The surface in question belongs to an ASCH domain-containing protein from an unclassified Chloroflexota bacterium, and it spans loops, neighbouring strands and a short stretch of helix. The binder is a helical miniprotein of 64 residues.

Target: MAEAIVSPDGKLQITRHSIVYPTMGPKSVQGALKNLSTAPVSAEIVVEFYDEPGTPLGQSTGVFKDIAPGEIRLFDLWAERLPNMYEVESHKIISLRTIA

Starting binder: GSDPVAEIFKRLHEALERSEYSLEQVEVLGARAYEKALRQRSPEAMEAFMPFYRRLRELRLAQQ

Predicted complex (target, then binder):
Amino acid sequence: MAEAIVSPDGKLQITRHSIVYPTMGPKSVQGALKNLSTAPVSAEIVVEFYDEPGTPLGQSTGVFKDIAPGEIRLFDLWAERLPNMYEVESHKIISLRTIA
Amino acid sequence: GSDPVAEIFKRLHEALERSEYSLEQVEVLGARAYEKALRQRSPEAMEAFMPFYRRLRELRLAQQ
């Protein structure tokens, strides 16, 4: 069971995230992002990808503008520029923050 | 260059923009082209693939 991730300012929560293995295209991380605050906020999510031994392969960044209070936004982040995109075996959400 | 697989992705991208096929139909056709693109290791095909794939994933996510 993956623990929920909350931004340092407490305003954003990723309630679920997992690697998806599509029949076409690179592996991606899908999940849900919730605005926990009482005002609209914008968010940045950074995902890092790893191979089977755990070597960092690269990162993907998502930007989500004007998330309403209580709104859940779905995200789907993949590594377009990874030289070894077929070696992806795991991921980590390495950053979740509010942005302007 | 005129890479036939790259042209397939460009046509599929245009079809998505005009809603000419269902997402399921596009995924079937795209998967066949993607397998060929991987086998051929064509940079042109992969360049054409990314805009098509990005749009397809946006539409899929919107359905949830």

Every structure and outcome here comes from computer prediction, with no binding measured in the lab. Each variant makes swaps in the current lead, the best binder so far, and is compared with it. The first lead is the starting binder, which the model cannot place reliably on the target.

## Variant 1

What happens with Leu38 to Arg in helix 2, plus Met50 to Ile and Phe52 to Asn in helix 3? None has known contacts yet.

Prediction: The variant comes out behind. Its placement is also uncertain, so contacts offer no explanation.

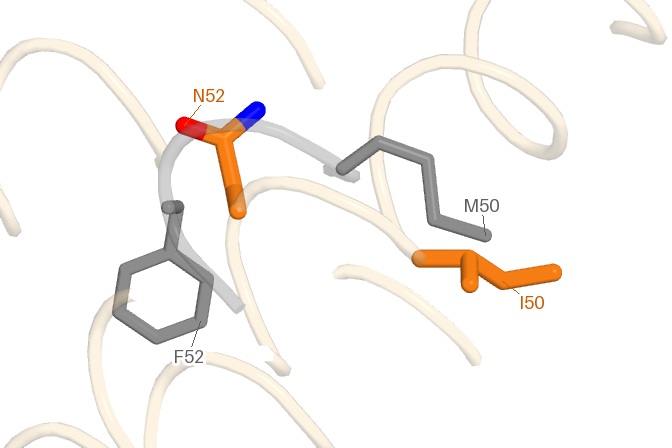
Met50 to Ile and Phe52 to Asn, with the old binder overlaid on the new pose; close-ups show old side chains gray, new ones orange and target residues blue, though none is near enough here. Throughout, dashed lines are the polar contacts of just the one model drawn; the description keeps to bonds found in a majority of the models.

## Variant 2

How does Phe49 to Leu fare, in helix 3 of the unplaced starting binder?

Prediction: It underperforms in silico. The smaller, nonaromatic side chain brings no dependable pose.

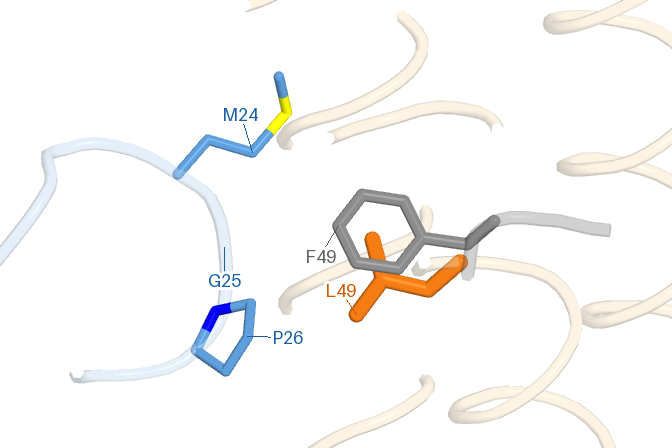
Phe49 to Leu, with target Met24, Gly25 and Pro26.

## Variant 3

What about Gly1 to Ser at the tip, Val5 to Ile in helix 1 and Tyr34 to Asp in helix 2, all without established contacts?

Prediction: The trio falls behind in the prediction. The binder's position remains unresolved, and no swap can be singled out.

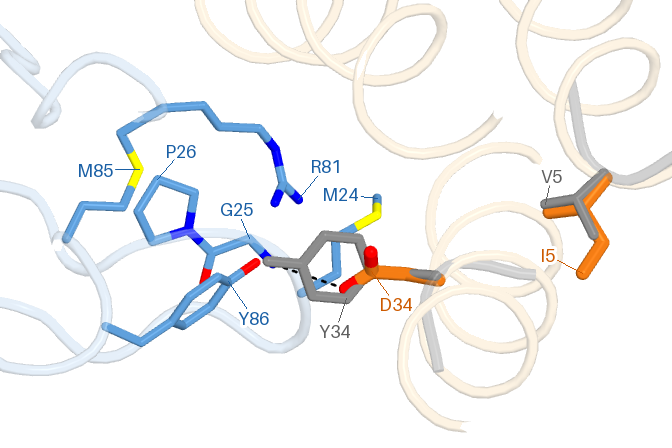
Tyr34 to Asp and Val5 to Ile, with target Met24 to Pro26, Arg81, Met85 and Tyr86.

## Variant 4

What comes of Phe49 to His, Leu56 to Met and Leu61 to Gln, all in helix 3, whose contacts are still unknown?

Prediction: This set underperforms in silico, again with no trustworthy pose to interpret.

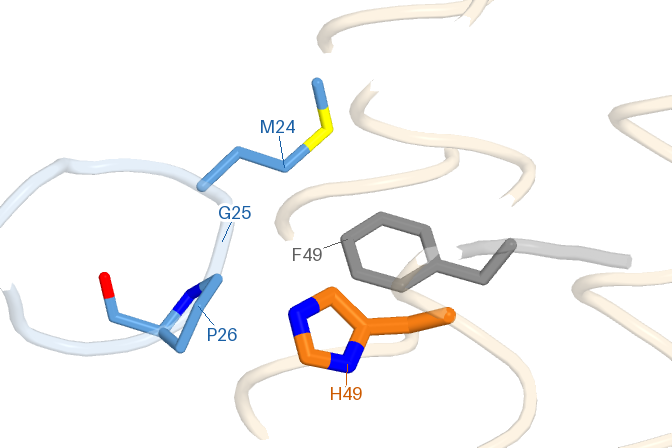
Phe49 to His, with target Met24, Gly25 and Pro26.

## Variant 5

What does Tyr34 to Glu do alone? The tyrosine has no established partner.

Prediction: Predicted affinity increases, and this becomes the current lead, now with a credible pose. Glu34 lies against target Met24 and Tyr86 and hydrogen bonds to Tyr86 and the Gly25 backbone. Its carboxylate probably anchors helix 2 at a reach that the shorter aspartate may lack, though aspartate was never tried alone.

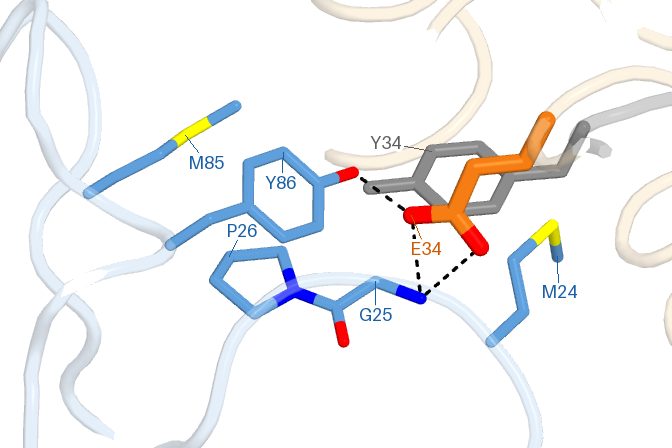
Tyr34 to Glu, with target Met24 to Pro26, Met85 and Tyr86.

## Variant 6

Do Glu7 to Arg and Ile8 to Thr matter? Both sit in helix 1, without lasting target contact.

Prediction: The variant is about level in silico and is not kept. The new residues also stay clear of the target, which likely explains the tie.

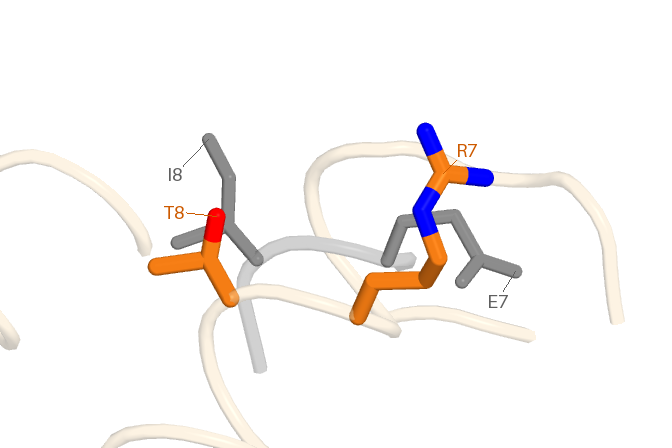
Glu7 to Arg and Ile8 to Thr, with no target residue in range.

## Variant 7

How do Met50 to Leu, Leu56 to Phe and Arg60 to Lys fare in helix 3? Met50 touches target Trp78, Glu80 and Met85, Leu56 grazes target Met24, and Arg60 has no steady partner.

Prediction: The variant outperforms in silico, and all three swaps carry forward. Leu50 keeps Trp78 and Met85, Phe56 rests against Met24, and Lys60 stays free. Binder Glu27 and Ala31 gain target Thr23, with Ala31 also meeting Met24, while binder Leu61 leaves target Leu74. A snugger hydrophobic enclosure of Met24 may be the reason, but no swap is isolated.

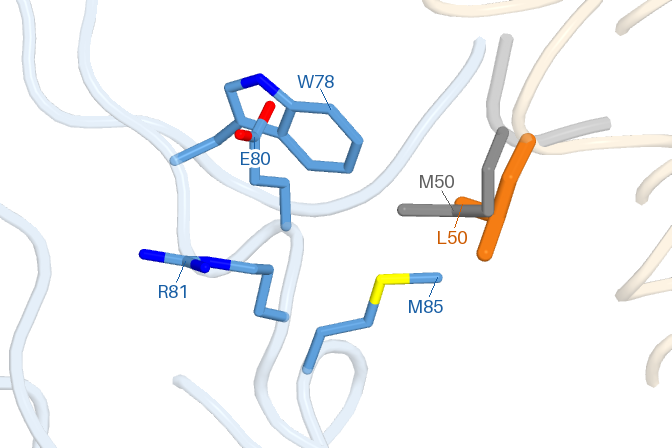
Met50 to Leu, with target Trp78, Glu80, Arg81 and Met85.

## Variant 8

What follows from Glu27 to Lys, Glu34 to Leu and Tyr53 to Trp? Glu27 touches target Thr23, and Glu34 bonds to target Gly25 and Tyr86. Tyr53, in helix 3, covers target Met24 to Pro26 and Trp78, and bonds to the Met24 backbone.

Prediction: Predicted affinity decreases sharply, and the pose becomes unreliable. Leucine cannot make Glu34's hydrogen bonds, though the charge reversal or the bulky tryptophan could also be responsible.

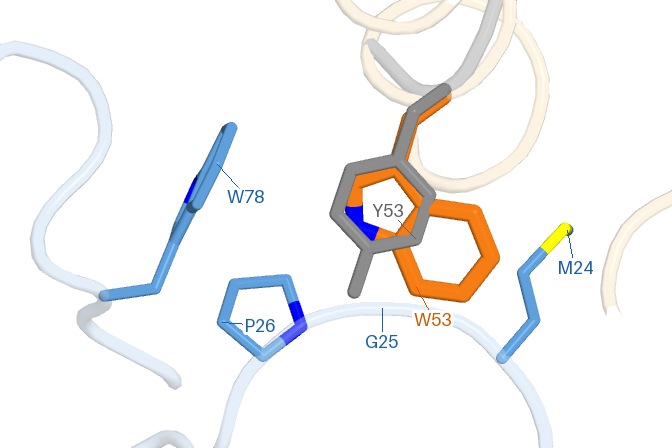
Tyr53 to Trp, overlaid on the earlier pose, with target Met24 to Pro26 and Trp78.

## Variant 9

What about Tyr21 to Leu and Arg57 to Ile? Tyr21 is in a loop, off the interface. Arg57, in helix 3, touches target Trp78 and forms a salt bridge and backbone hydrogen bond with target Asp76.

Prediction: The pair comes out ahead and becomes the current lead. Leu21 stays off the target, while Ile57 leans on Asp76 and Trp78 without polar bonds. Binder Leu61 regains target Leu74, but Leu50 loses Trp78 and Arg54 nears the like-charged target Arg81. These mixed changes do not clearly explain the gain.

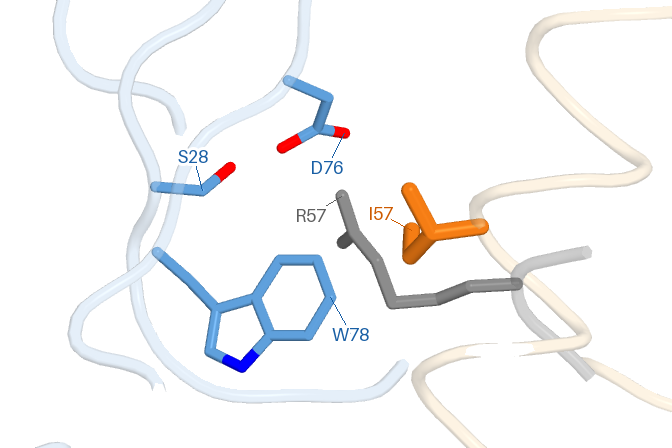
Arg57 to Ile, with target Ser28, Asp76 and Trp78.

## Variant 10

What if Tyr53 to Leu accompanies Ile57 to Arg? Tyr53 has been lying along the target's Met24 loop, and Ile57 against target Asp76 and Trp78.

Prediction: Predicted affinity increases, and both swaps are kept. Leu53 touches Met24 and Gly25. The restored Arg57 meets Trp78 and now hydrogen bonds to the backbone of target Met24 and Pro26. Binder Glu34 loses its packing against Gly25, and Met46 leaves target Tyr86. The smaller leucine plausibly opens a path for arginine to the loop, so the swaps may work together.

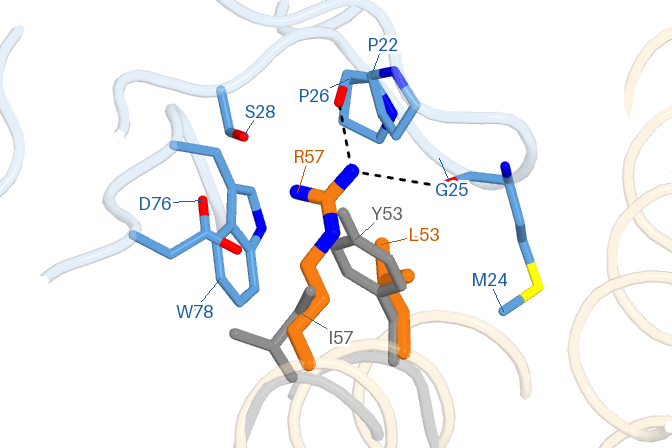
Tyr53 to Leu and Ile57 to Arg, with target Pro22, Met24 to Pro26, Ser28, Asp76 and Trp78.

## Variant 11

How does Leu38 to Tyr fare? The leucine rests against target Tyr86.

Prediction: It comes out behind in the prediction. Tyr38 holds no steady contact, although binder Arg57 picks up target Pro26. The rigid ring probably cannot settle where leucine does.

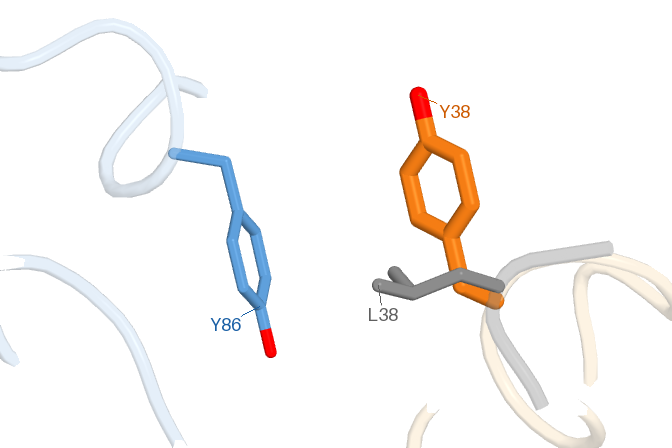
Leu38 to Tyr, with target Tyr86.

## Variant 12

Does Gln25 to Glu make a difference? This helix 2 residue has no regular target partner.

Prediction: Predicted affinity is essentially unchanged, and the current lead stays. Glu25 finds no partner either, so its charge seems to matter little.

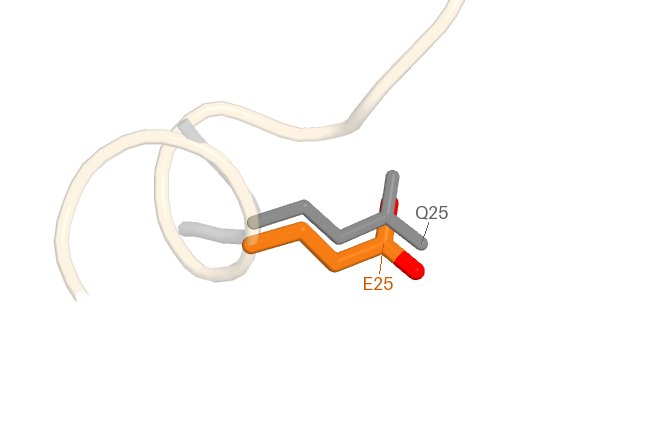
Gln25 to Glu, with no target residue in range.

## Variant 13

What does Ala31 to Leu do? The alanine, in helix 2, sits against target Thr23 and Met24.

Prediction: The variant underperforms badly in silico. Leu31 touches the same residues and binder Glu27 gains a hydrogen bond to Thr23, but binder Leu53 loses target Gly25. The extra bulk likely pushes the loop out of its close fit.

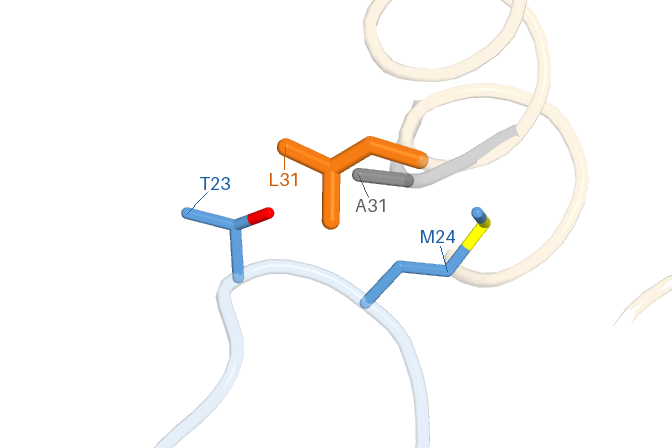
Ala31 to Leu, with target Thr23 and Met24.

## Variant 14

What about Glu27 to Asp, Ala31 to Val and Arg57 to Gln? The first two touch target Thr23, with Ala31 also on Met24, while Arg57 bonds to the target loop's backbone.

Prediction: It falls far behind, and the model can no longer place it with confidence. Crowding at 31 and shorter reach at 27 and 57 are all possible causes.

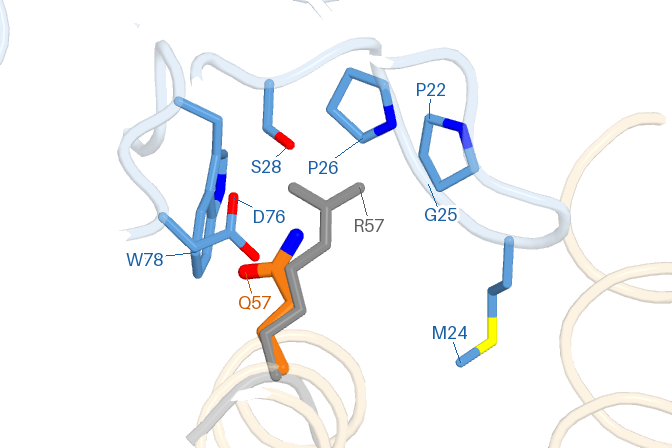
Arg57 to Gln, overlaid on the earlier pose, with target Pro22, Met24 to Pro26, Ser28, Asp76 and Trp78.

## Variant 15

What happens on returning to two starting residues, with Glu34 to Tyr and Leu50 to Met? Glu34 bonds to target Gly25 and Tyr86, and Leu50 touches target Met85.

Prediction: Predicted affinity decreases. Tyr34 touches Met24 and Gly25 and still bonds to Tyr86, but lacks the backbone bond. Met50 meets target Glu80 instead of Met85. Binder Ala31 and Leu53 both lose target Met24, suggesting a looser grip on the loop, though either swap could contribute.

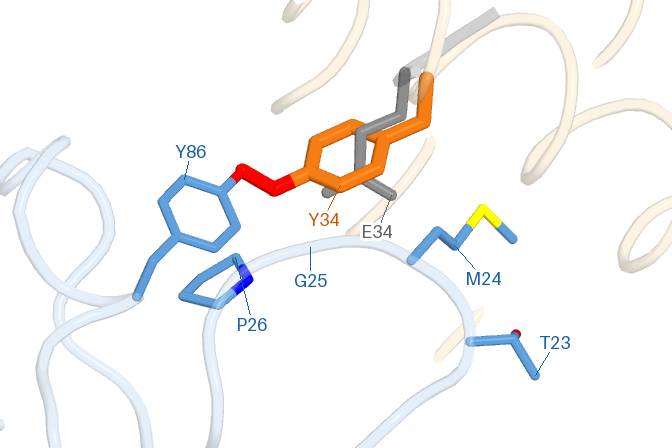
Glu34 to Tyr, with target Thr23 to Pro26 and Tyr86.

## Variant 16

How do Ala31 to Val, Glu34 to Ile and Leu38 to His fare? Together, the old residues line up against target Thr23, Met24, Gly25 and Tyr86.

Prediction: The variant comes out far behind in silico. Val31 only brushes Thr23 and Met24, Ile34 touches Met24 without hydrogen bonding, and His38 leaves Tyr86. Binder Phe49 also loses Met24, and Leu50 loses target Met85. Helix 2 seems to have lost its footing, with the blame impossible to divide.

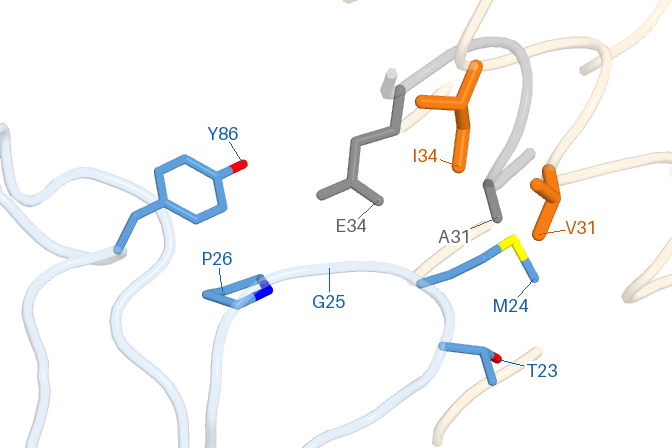
Glu34 to Ile and Ala31 to Val, with target Thr23 to Pro26 and Tyr86.

## Variant 17

What does Phe49 to Asn do? The ring lies against target Met24 and Gly25.

Prediction: Predicted affinity decreases steeply. Asn49 makes no lasting contact, binder Ala31 loses target Thr23 and Met24, and binder Glu34 loses its bond to target Tyr86. New hydrogen bonds from binder Glu27 and Arg57 do not compensate. The large nonpolar ring probably seats the loop for its neighbours.

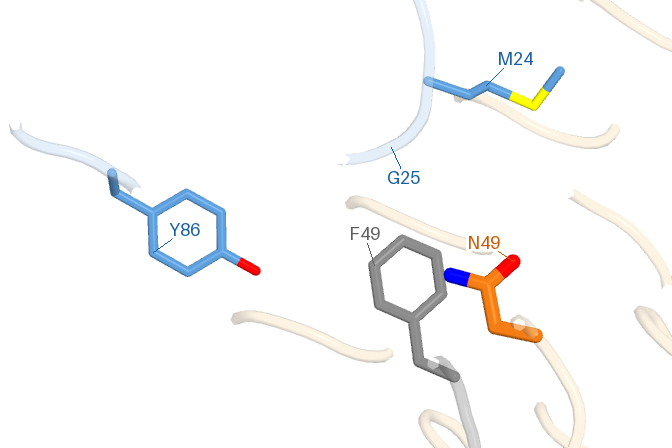
Phe49 to Asn, with target Met24, Gly25 and Tyr86.

## Variant 18

What comes of Phe49 to Ala, Phe52 to His and Leu61 to Met? Both phenylalanines touch target Met24, and Leu61 lies along the target strand from Leu74 to Asp76.

Prediction: It underperforms by a wide margin in silico. Ala49 and His52 lose steady contact, while Met61 meets target Gln30, Leu74 and Asp76. Binder Glu34 also loses Met24, and binder Arg54 loses its salt bridge with target Glu80. Uncovering Met24 is the likeliest cause, though the swaps are not separated.

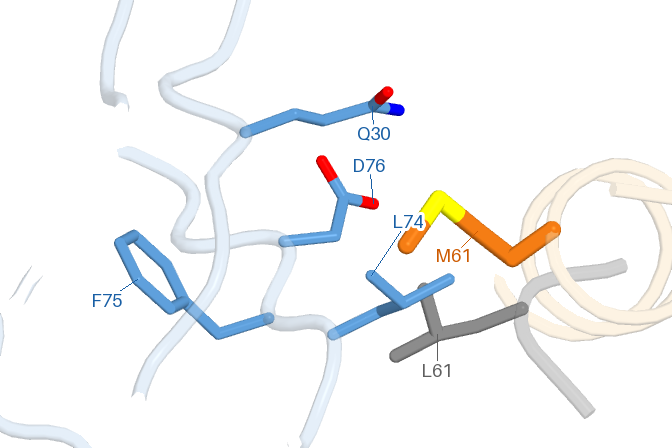
Leu61 to Met, with target Gln30, Leu74, Phe75 and Asp76.

## What this target wants

The best design overall is variant 10, which is predicted to bind far better than the start and has a confident interface. It carries Tyr21 to Leu, Tyr34 to Glu, Met50 to Leu, Tyr53 to Leu, Leu56 to Phe and Arg60 to Lys.

Final binder: GSDPVAEIFKRLHEALERSELSLEQVEVLGARAEEKALRQRSPEAMEAFLPFLRRFRELKLAQQ

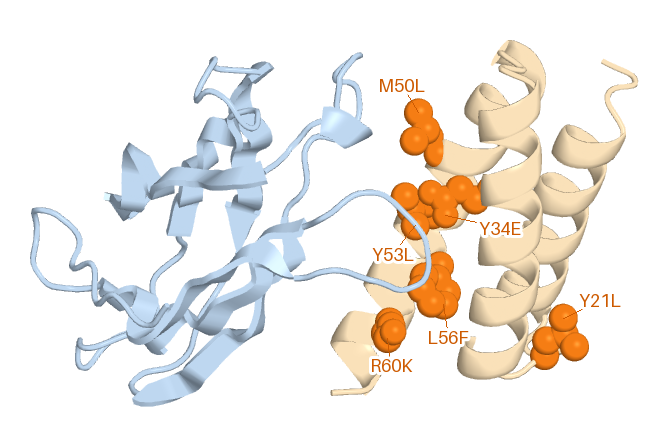
The final complex, with the target pale blue, the binder pale orange and side chains that differ from the start as orange spheres.

Above all, the predictions favor a close hydrophobic enclosure of target Met24, built from binder Ala31, Phe49, Phe52, Leu53 and Phe56. Single swaps support a small side chain at 31 and a large aromatic at 49.

They also favor long polar side chains that reach the target loop's backbone. Binder Glu34, the only swap shown to help on its own, bonds to Gly25 and also to the target's Tyr86. Binder Arg57, when paired with Leu53, bonds to Met24 and Pro26.

Around the rim, binder leucines 38, 50 and 61 cover target Tyr86, Met85 and the Leu74 strand, respectively. Binder Glu27 meets target Thr23, and binder Arg54 lies on target Trp78 while pairing with Glu80. Of these, only Leu38 was tested alone.

The predictions argue against bulk at binder position 31, tyrosine at 38, smaller or polar residues at 49 and giving up the glutamate at 34. The swaps tried at 7, 8 and 25, away from the interface, make little predicted difference.